The binder covers a patch of strands and adjoining loops, mixing nonpolar and charged side chains, on a single-stranded DNA-binding protein from an unclassified Frigoribacterium.

Target sequence: MGHIIREGAVTACGRVVLDDPAYVSVEVTCGDDEFGEPPRGSTVYRVGITGRAAVVVAELWRPEAPVLLLFAGRYVVRHEPTDGRIHHEVEADYVGLLFDDRRLERIGGGRSPE

Starting binder, an 88-residue helical minibinder: SKEEIKEEMAREVERLVNKAIERLKREGRLSPDEERKLKERVEEVKRAVRESLKKARRAIGQLLLDIKDEELAEELDKLFRKYREKLR

Predicted starting complex, target first:
């Protein structure tokens, strides 16, 4: 068990549970630091977001327009016994939205324009 | 008892998800492999409910990431609020 900080594109967003506090689970696809083609060793994290940030991320997310997210929190690797998948789960303590036109274009499969 | 209320909640979650699964199957929108995985996810939610409401909320949120169904999401949200009150 440990803490992790990563950044990536939100590639799937669940429905917000509108309780107090609000909660949403998202998939964040994080790649290598190298620029270029989509990373082949990318890792998908299931990130749990609690509170107002959950509502904000869910409101901004669209399938055609990825949201760039910085997240930090407790990291757990879970093995699914029935399908053999490994799940990278993070309970986020902190999230930040990243706004960078060049990075948004890179997440969409493009290259840095400069 | 709180244990009995948690068991009731677990049964209600399973009922709601099974209802959604049957609806999606009738609409031809759920493969057998997807159904199997959702049934496994339901078992995780049931275990989480027995542990704590915080874990239940997380497991429901993860289930709602795996199945995109507005009716189910609304039903589970209402169910969670109901049992949070009963377990208060």
């Amino acid at each position: 068990m440990g803490h992790i900080i990563r950044e990536g594109a939100v590639t799937a967003c669940g429905r917000v549970v509108l309780d107090d506090p609000a909660y949403v689970s998202v998939e964040v696809t994080c790649g290598d630091d190298e620029f270029g083609e989509p990373p082949r060793g990318s890792t998908v994290y299931r990130v749990g977001i609690t509170g107002r940030a959950a509502v904000v991320v869910a409101e901004l997310w669209r399938p055609e327009a990825p949201v760039l997210l910085l997240f930090a929190g407790r990291y757990v690797v879970r093995h699914e016994p029935t399908d053999g998948r490994i799940h990278h789960e993070v309970e986020a303590d902190y999230v930040g939205l990243l706004f960078d036109d060049r990075r948004l274009e890179r997440i969409g499969g493009g290259r840095s324009p400069e | 008892s709180k244990e009995e209320i948690k068991e009731e909640m677990a049964r209600e979650v399973e009922r709601l998800v099974n209802k959604a699964i049957e609806r999606l199957k009738r609409e031809g929108r759920l493969s057998p492999d997807e159904e199997r995985k959702l049934k496994e996810r339901v078992e995780e939610v049931k275990r989480a409910v027995r542990e704590s409401l915080k874990k239940a909320r997380r497991a429901i949120g993860q289930l709602l990431l795996d199945i995109k169904d507005e009716e189910l999401a609304e039903e589970l949200d209402k169910l969670f609020r109901k049992y949070r009150e009963k377990l208060r």

The structures and binding effects here are a prediction model's plausible guesses, and none has been measured. Every mutation is in the binder, and each variant is built on and compared with the baseline, the best design so far.

## Variant 1: L65F

Leu65, on helix 3, rests against target Ala12, Cys13, Gly14, Ser25, Val26, Glu27 and Arg46. What does an aromatic ring do here?

Prediction: Binding is expected to stay about the same, so the baseline stands. Phe65 touches the same residues, suggesting that this patch accepts either large nonpolar side chain.

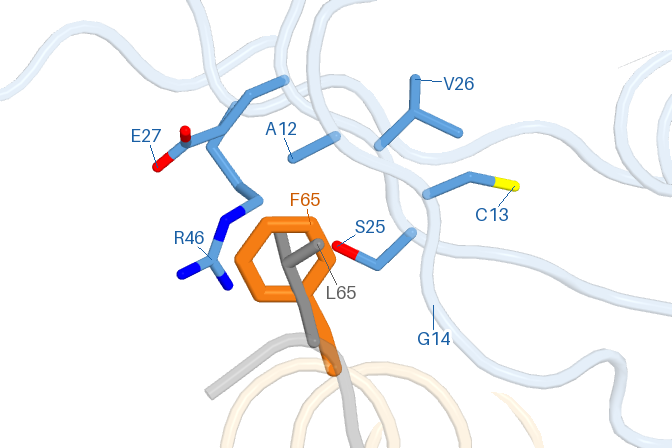
L65F beside target Cys13, Ser25, Val26 and Arg46, with the old side chain gray, the new one orange and target residues blue. Only one of the repeated predictions is pictured each time, with dashes for its possible hydrogen bonds; the discussion ignores those that don't recur across predictions.

## Variant 2: Q62S and F80H

Gln62, on helix 3, grazes target Ser25, Arg46 and Glu89, while Phe80, on helix 4, leans on target Asp19. How do serine and histidine compare?

Prediction: The variant is expected to be a comparable binder and is not kept. Ser62 hydrogen-bonds to target Arg46 and His80 to target Asp19, without evident net gain.

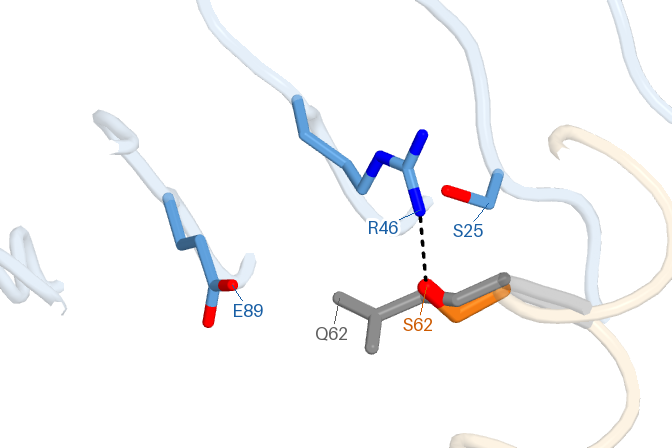
Q62S with target Ser25, Arg46 and Glu89.

## Variant 3: E70Q and D77W

On helix 4, Glu70 forms a salt bridge with target Arg15, and Asp77 hydrogen-bonds to the backbone of target Leu18. What follows from exchanging both acids?

Prediction: A far weaker binder is expected, with no reliable binding geometry. The lost charge pair, tryptophan's bulk or both could be responsible.

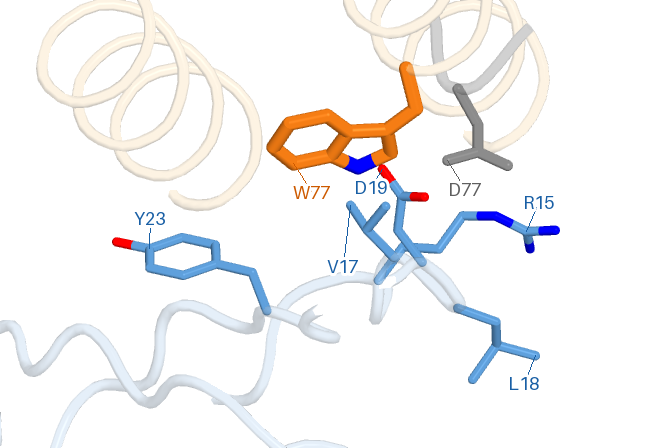
D77W with target Arg15, Val17, Leu18, Asp19 and Tyr23.

## Variant 4: Q62M

Gln62 only brushes target Ser25, Arg46 and Glu89. How does a nonpolar side chain of similar length fare?

Prediction: This is expected to be a much weaker binder, and its placement on the target is uncertain. Methionine may suit these polar neighbours poorly, though such light original contacts hardly explain so large a drop.

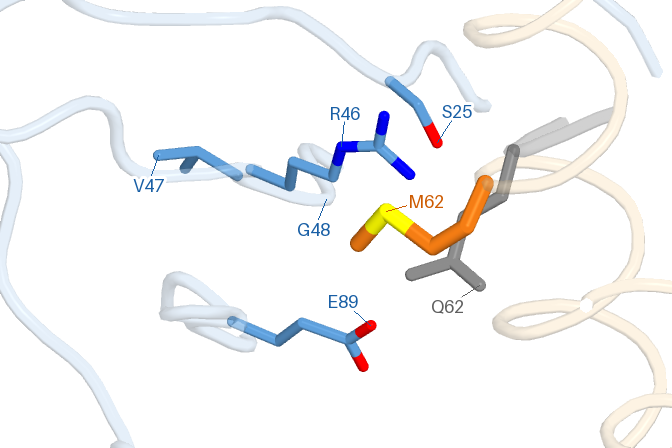
Q62M with target Ser25, Arg46, Val47, Gly48 and Glu89.

## Variant 5: R57K and E70D

Arg57, on helix 3, lies against target Val17, Pro21 and Tyr23 and hydrogen-bonds to the Pro21 backbone. Glu70 pairs with target Arg15. What happens when both shorten but keep their charges?

Prediction: The variant is expected to be a far stronger binder and becomes the baseline. Lys57 forms a salt bridge with target Asp19 and hydrogen-bonds to the backbone of Asp19, Asp20 and Pro21, while Asp70 retains its pairing with target Arg15. Lysine's fit to this acidic loop is a plausible cause, but the two mutations cannot be separated.

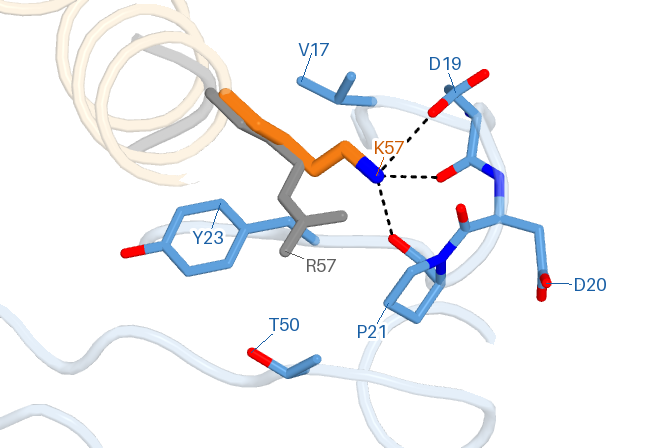
R57K with target Val17, Asp19, Asp20, Pro21 and Tyr23.

## Variant 6: K57D and L65V

Lys57 engages the target's Asp19 loop, and Leu65 covers the target strands around Cys13 and Val26. What do a charge reversal and a smaller nonpolar residue bring?

Prediction: Expect a far weaker binder, with no dependable docked structure. Asp57 would probably repel target Asp19, and Val65 may be too short to cover its patch.

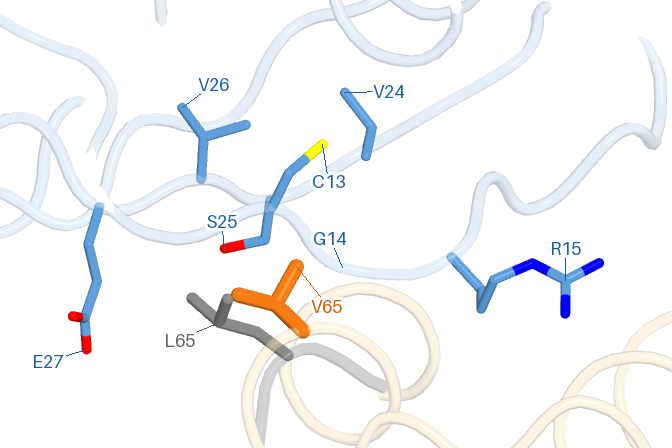
L65V, laid onto the baseline's pose, with target Cys13, Gly14, Ser25 and Val26.

## Variant 7: E40S and K68L

Glu40, on helix 2, touches target Thr82 and sits near the like-charged target Glu80. Lys68, in a loop, skims target Cys13. How does removing both charges play out?

Prediction: The result is expected to be a weaker binder. Ser40 hardly reaches target Glu80 or Thr82, and Leu68 only grazes target Cys13 and Gly14. Lost packing may outweigh any relief from repulsion.

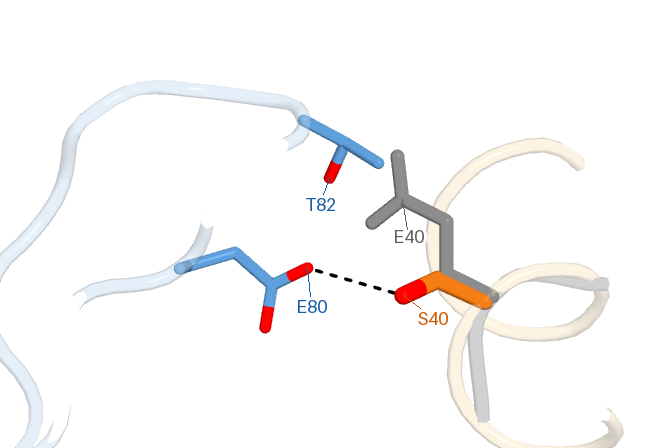
E40S with target Glu80 and Thr82.

## Variant 8: L64M

Leu64, on helix 3, sits against target Arg15. What does a longer, more flexible side chain change?

Prediction: Weaker binding is expected. Met64 also reaches target Val17, but binder Asp70 loses its salt bridge with target Arg15, and binder Lys57 loses a hydrogen bond. The added reach may disturb neighbouring pairings.

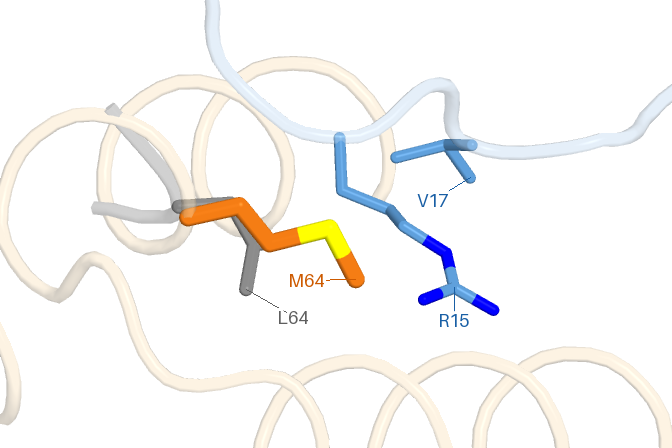
L64M with target Arg15 and Val17.

## Variant 9: Q62I

Gln62 makes glancing contact with target Ser25, Arg46 and Glu89. How does a branched nonpolar residue compare?

Prediction: It is expected to make a weaker binder. Ile62 settles against target Arg46, while several contacts elsewhere lapse. Together with methionine, this suggests that the polar surroundings disfavor greasy side chains.

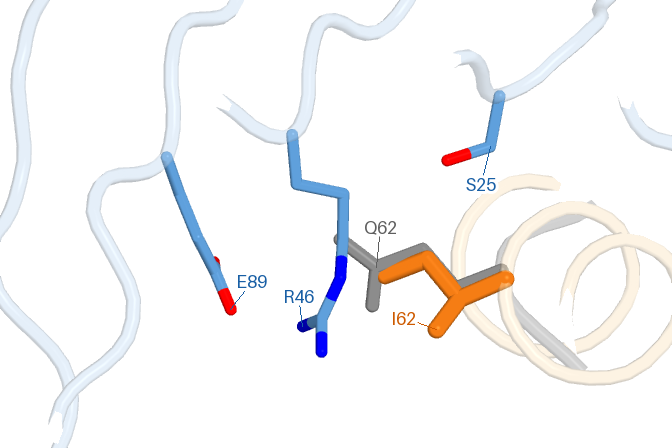
Q62I with target Ser25, Arg46 and Glu89.

## Variant 10: L65K

Leu65 lies across target Ala12, Cys13, Gly14, Ser25, Val26 and Arg46. What is the effect of a long, positively charged replacement?

Prediction: A much weaker binder is expected, and no trustworthy pose emerges. Lysine would probably bury a charge on a patch suited to leucine or phenylalanine, close to the positive target Arg46.

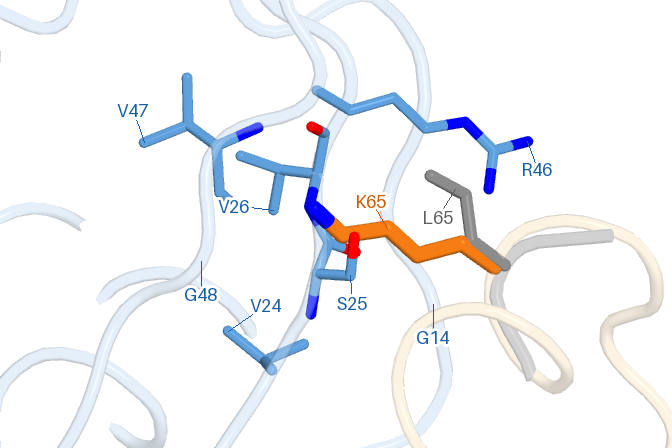
L65K, laid onto the baseline's pose, with target Gly14, Ser25, Val26 and Arg46.

## Variant 11: K57F and D77N

Lys57 pairs with target Asp19 and bonds to its loop's backbone. Asp77 touches target Leu18 and hydrogen-bonds to its backbone. What comes of a ring at one position and an amide at the other?

Prediction: The pair is expected to give a far weaker binder. Phe57 contacts target Val17, Asp19, Pro21 and Tyr23 but makes no polar bonds, while Asn77 bonds to the backbone of target Val16 and Leu18. The loss at position 57 is the likelier cause, though this variant cannot isolate it.

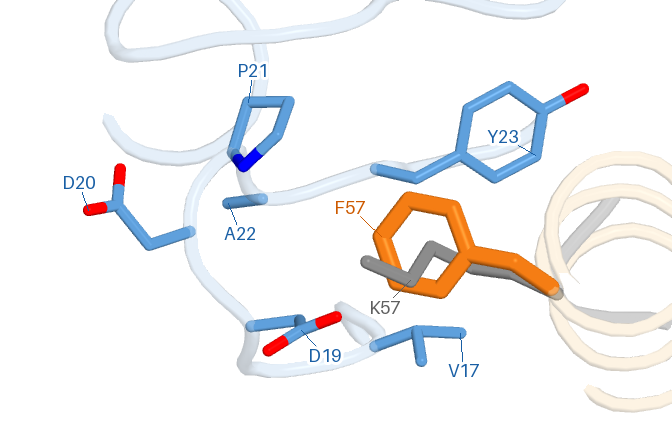
K57F with target Val17, Asp19, Pro21 and Tyr23.

## Variant 12: R41D and F80D

Arg41, on helix 2, sits near the like-charged target Arg46, and Phe80 rests on target Asp19. How do two aspartates fare?

Prediction: This variant is expected to be a much weaker binder. Asp41 finds no stable partner, Asp80 puts negative charge beside target Asp19, and binder Lys57 loses its salt bridge there. Repulsion at the acidic loop probably contributes.

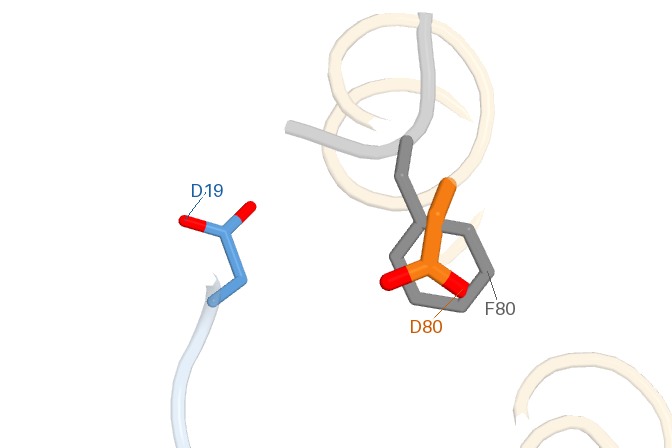
F80D with target Asp19.

## Variant 13: D77N

Asp77 lies against target Leu18 and hydrogen-bonds to its backbone. What does the amide do alone?

Prediction: A stronger binder is expected, and it becomes the baseline. Asn77 keeps those contacts and adds a hydrogen bond to the target Val16 backbone, plausibly because an amide can donate as well as accept. Binder Ile60 now meets target Val17, although a few other contacts lapse. This points to K57F as the liability in variant 11.

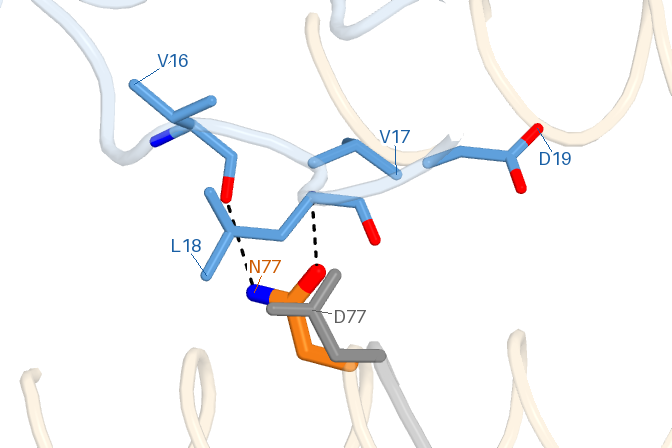
D77N with target Val16, Val17, Leu18 and Asp19.

## Variant 14: K57Y

Lys57 touches target Val17 and Tyr23, pairs with Asp19 and bonds to the Pro21 backbone. How does a ring bearing a hydroxyl compare?

Prediction: The variant is expected to be a far weaker binder. Tyr57 packs along the loop and hydrogen-bonds to the backbone of target Pro21 and Ala22, but these bonds apparently cannot replace the salt bridge.

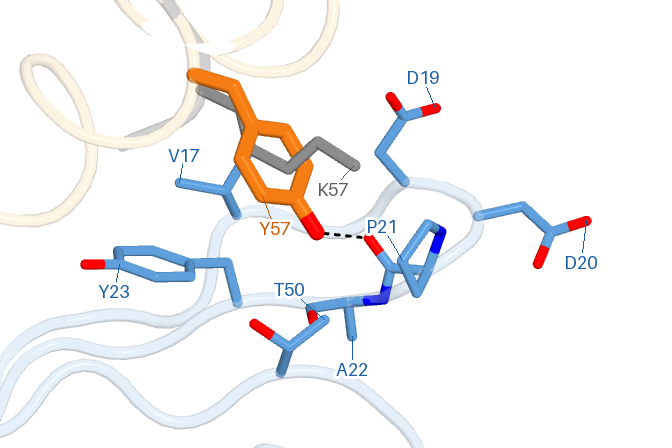
K57Y with target Val17, Asp19, Pro21, Ala22 and Tyr23.

## Variant 15: I60W and F80N

Ile60, on helix 3, and Phe80 both touch target Val17, and Phe80 also meets target Asp19. What happens when one grows and the other shrinks?

Prediction: Much weaker binding is expected. Trp60 still contacts target Val17, but Asn80 only brushes target Val17 and Leu18. Losing the phenyl ring's cover, crowding by tryptophan or both may be responsible.

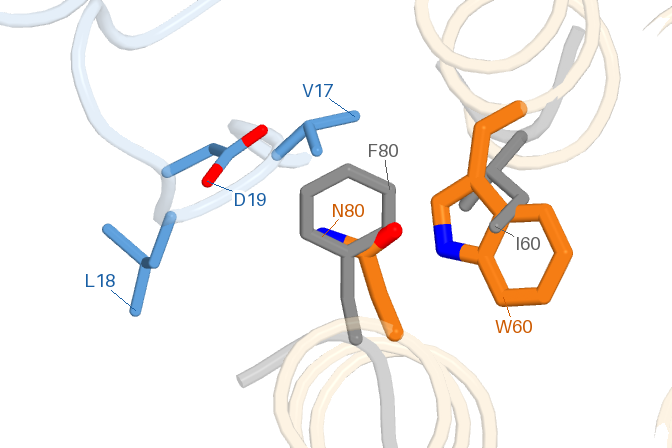
I60W and F80N with target Val17, Leu18 and Asp19.

## Variant 16: K57V

Lys57 combines packing on target Val17 and Tyr23 with polar bonds to target Asp19 and Pro21. What does a compact nonpolar residue do?

Prediction: Here a far weaker binder is expected. Val57 still touches target Val17, Asp19 and Tyr23 but forms neither polar bond, again suggesting that lysine's charged tip matters.

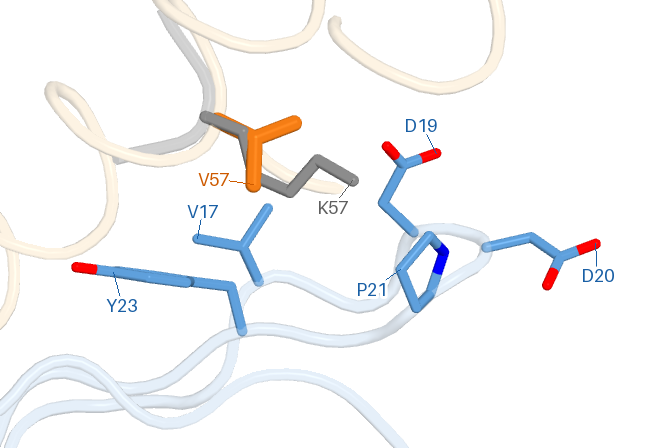
K57V with target Val17, Asp19, Asp20, Pro21 and Tyr23.

## What the target wants

The best design is variant 13, which carries R57K, E70D and D77N. It has a confidently modelled interface and is expected to be a far stronger binder than the start.

Final binder: SKEEIKEEMAREVERLVNKAIERLKREGRLSPDEERKLKERVEEVKRAVRESLKKAKRAIGQLLLDIKDDELAEELNKLFRKYREKLR

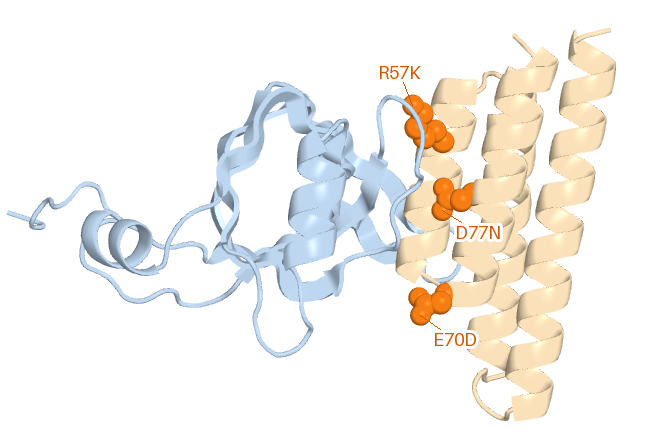
The final complex, with the target pale blue, the binder pale orange and side chains that differ from the start as orange spheres.

The predictions favor an interface carried by binder helices 3 and 4. At the target's acidic loop, they favor lysine at binder position 57, pairing with Asp19 alongside binder Arg84, and asparagine at 77, bonding to the target backbone. Binder Asp70 and Asp66 complement target Arg15 and Arg46, although Asp66 is never varied.

For packing, they favor a large nonpolar residue, leucine or phenylalanine, at binder position 65 over the target strands, and leucine at 64 against target Arg15. Binder Ile60 and Phe80 cover target Val17, though their individual contributions are not isolated.

The predictions disfavor uncharged replacements for binder Lys57, lysine at 65, methionine at 64, and methionine or isoleucine at 62. Judging from paired mutations, acids facing target Asp19 and tryptophan at binder position 60 or 77 are also best avoided.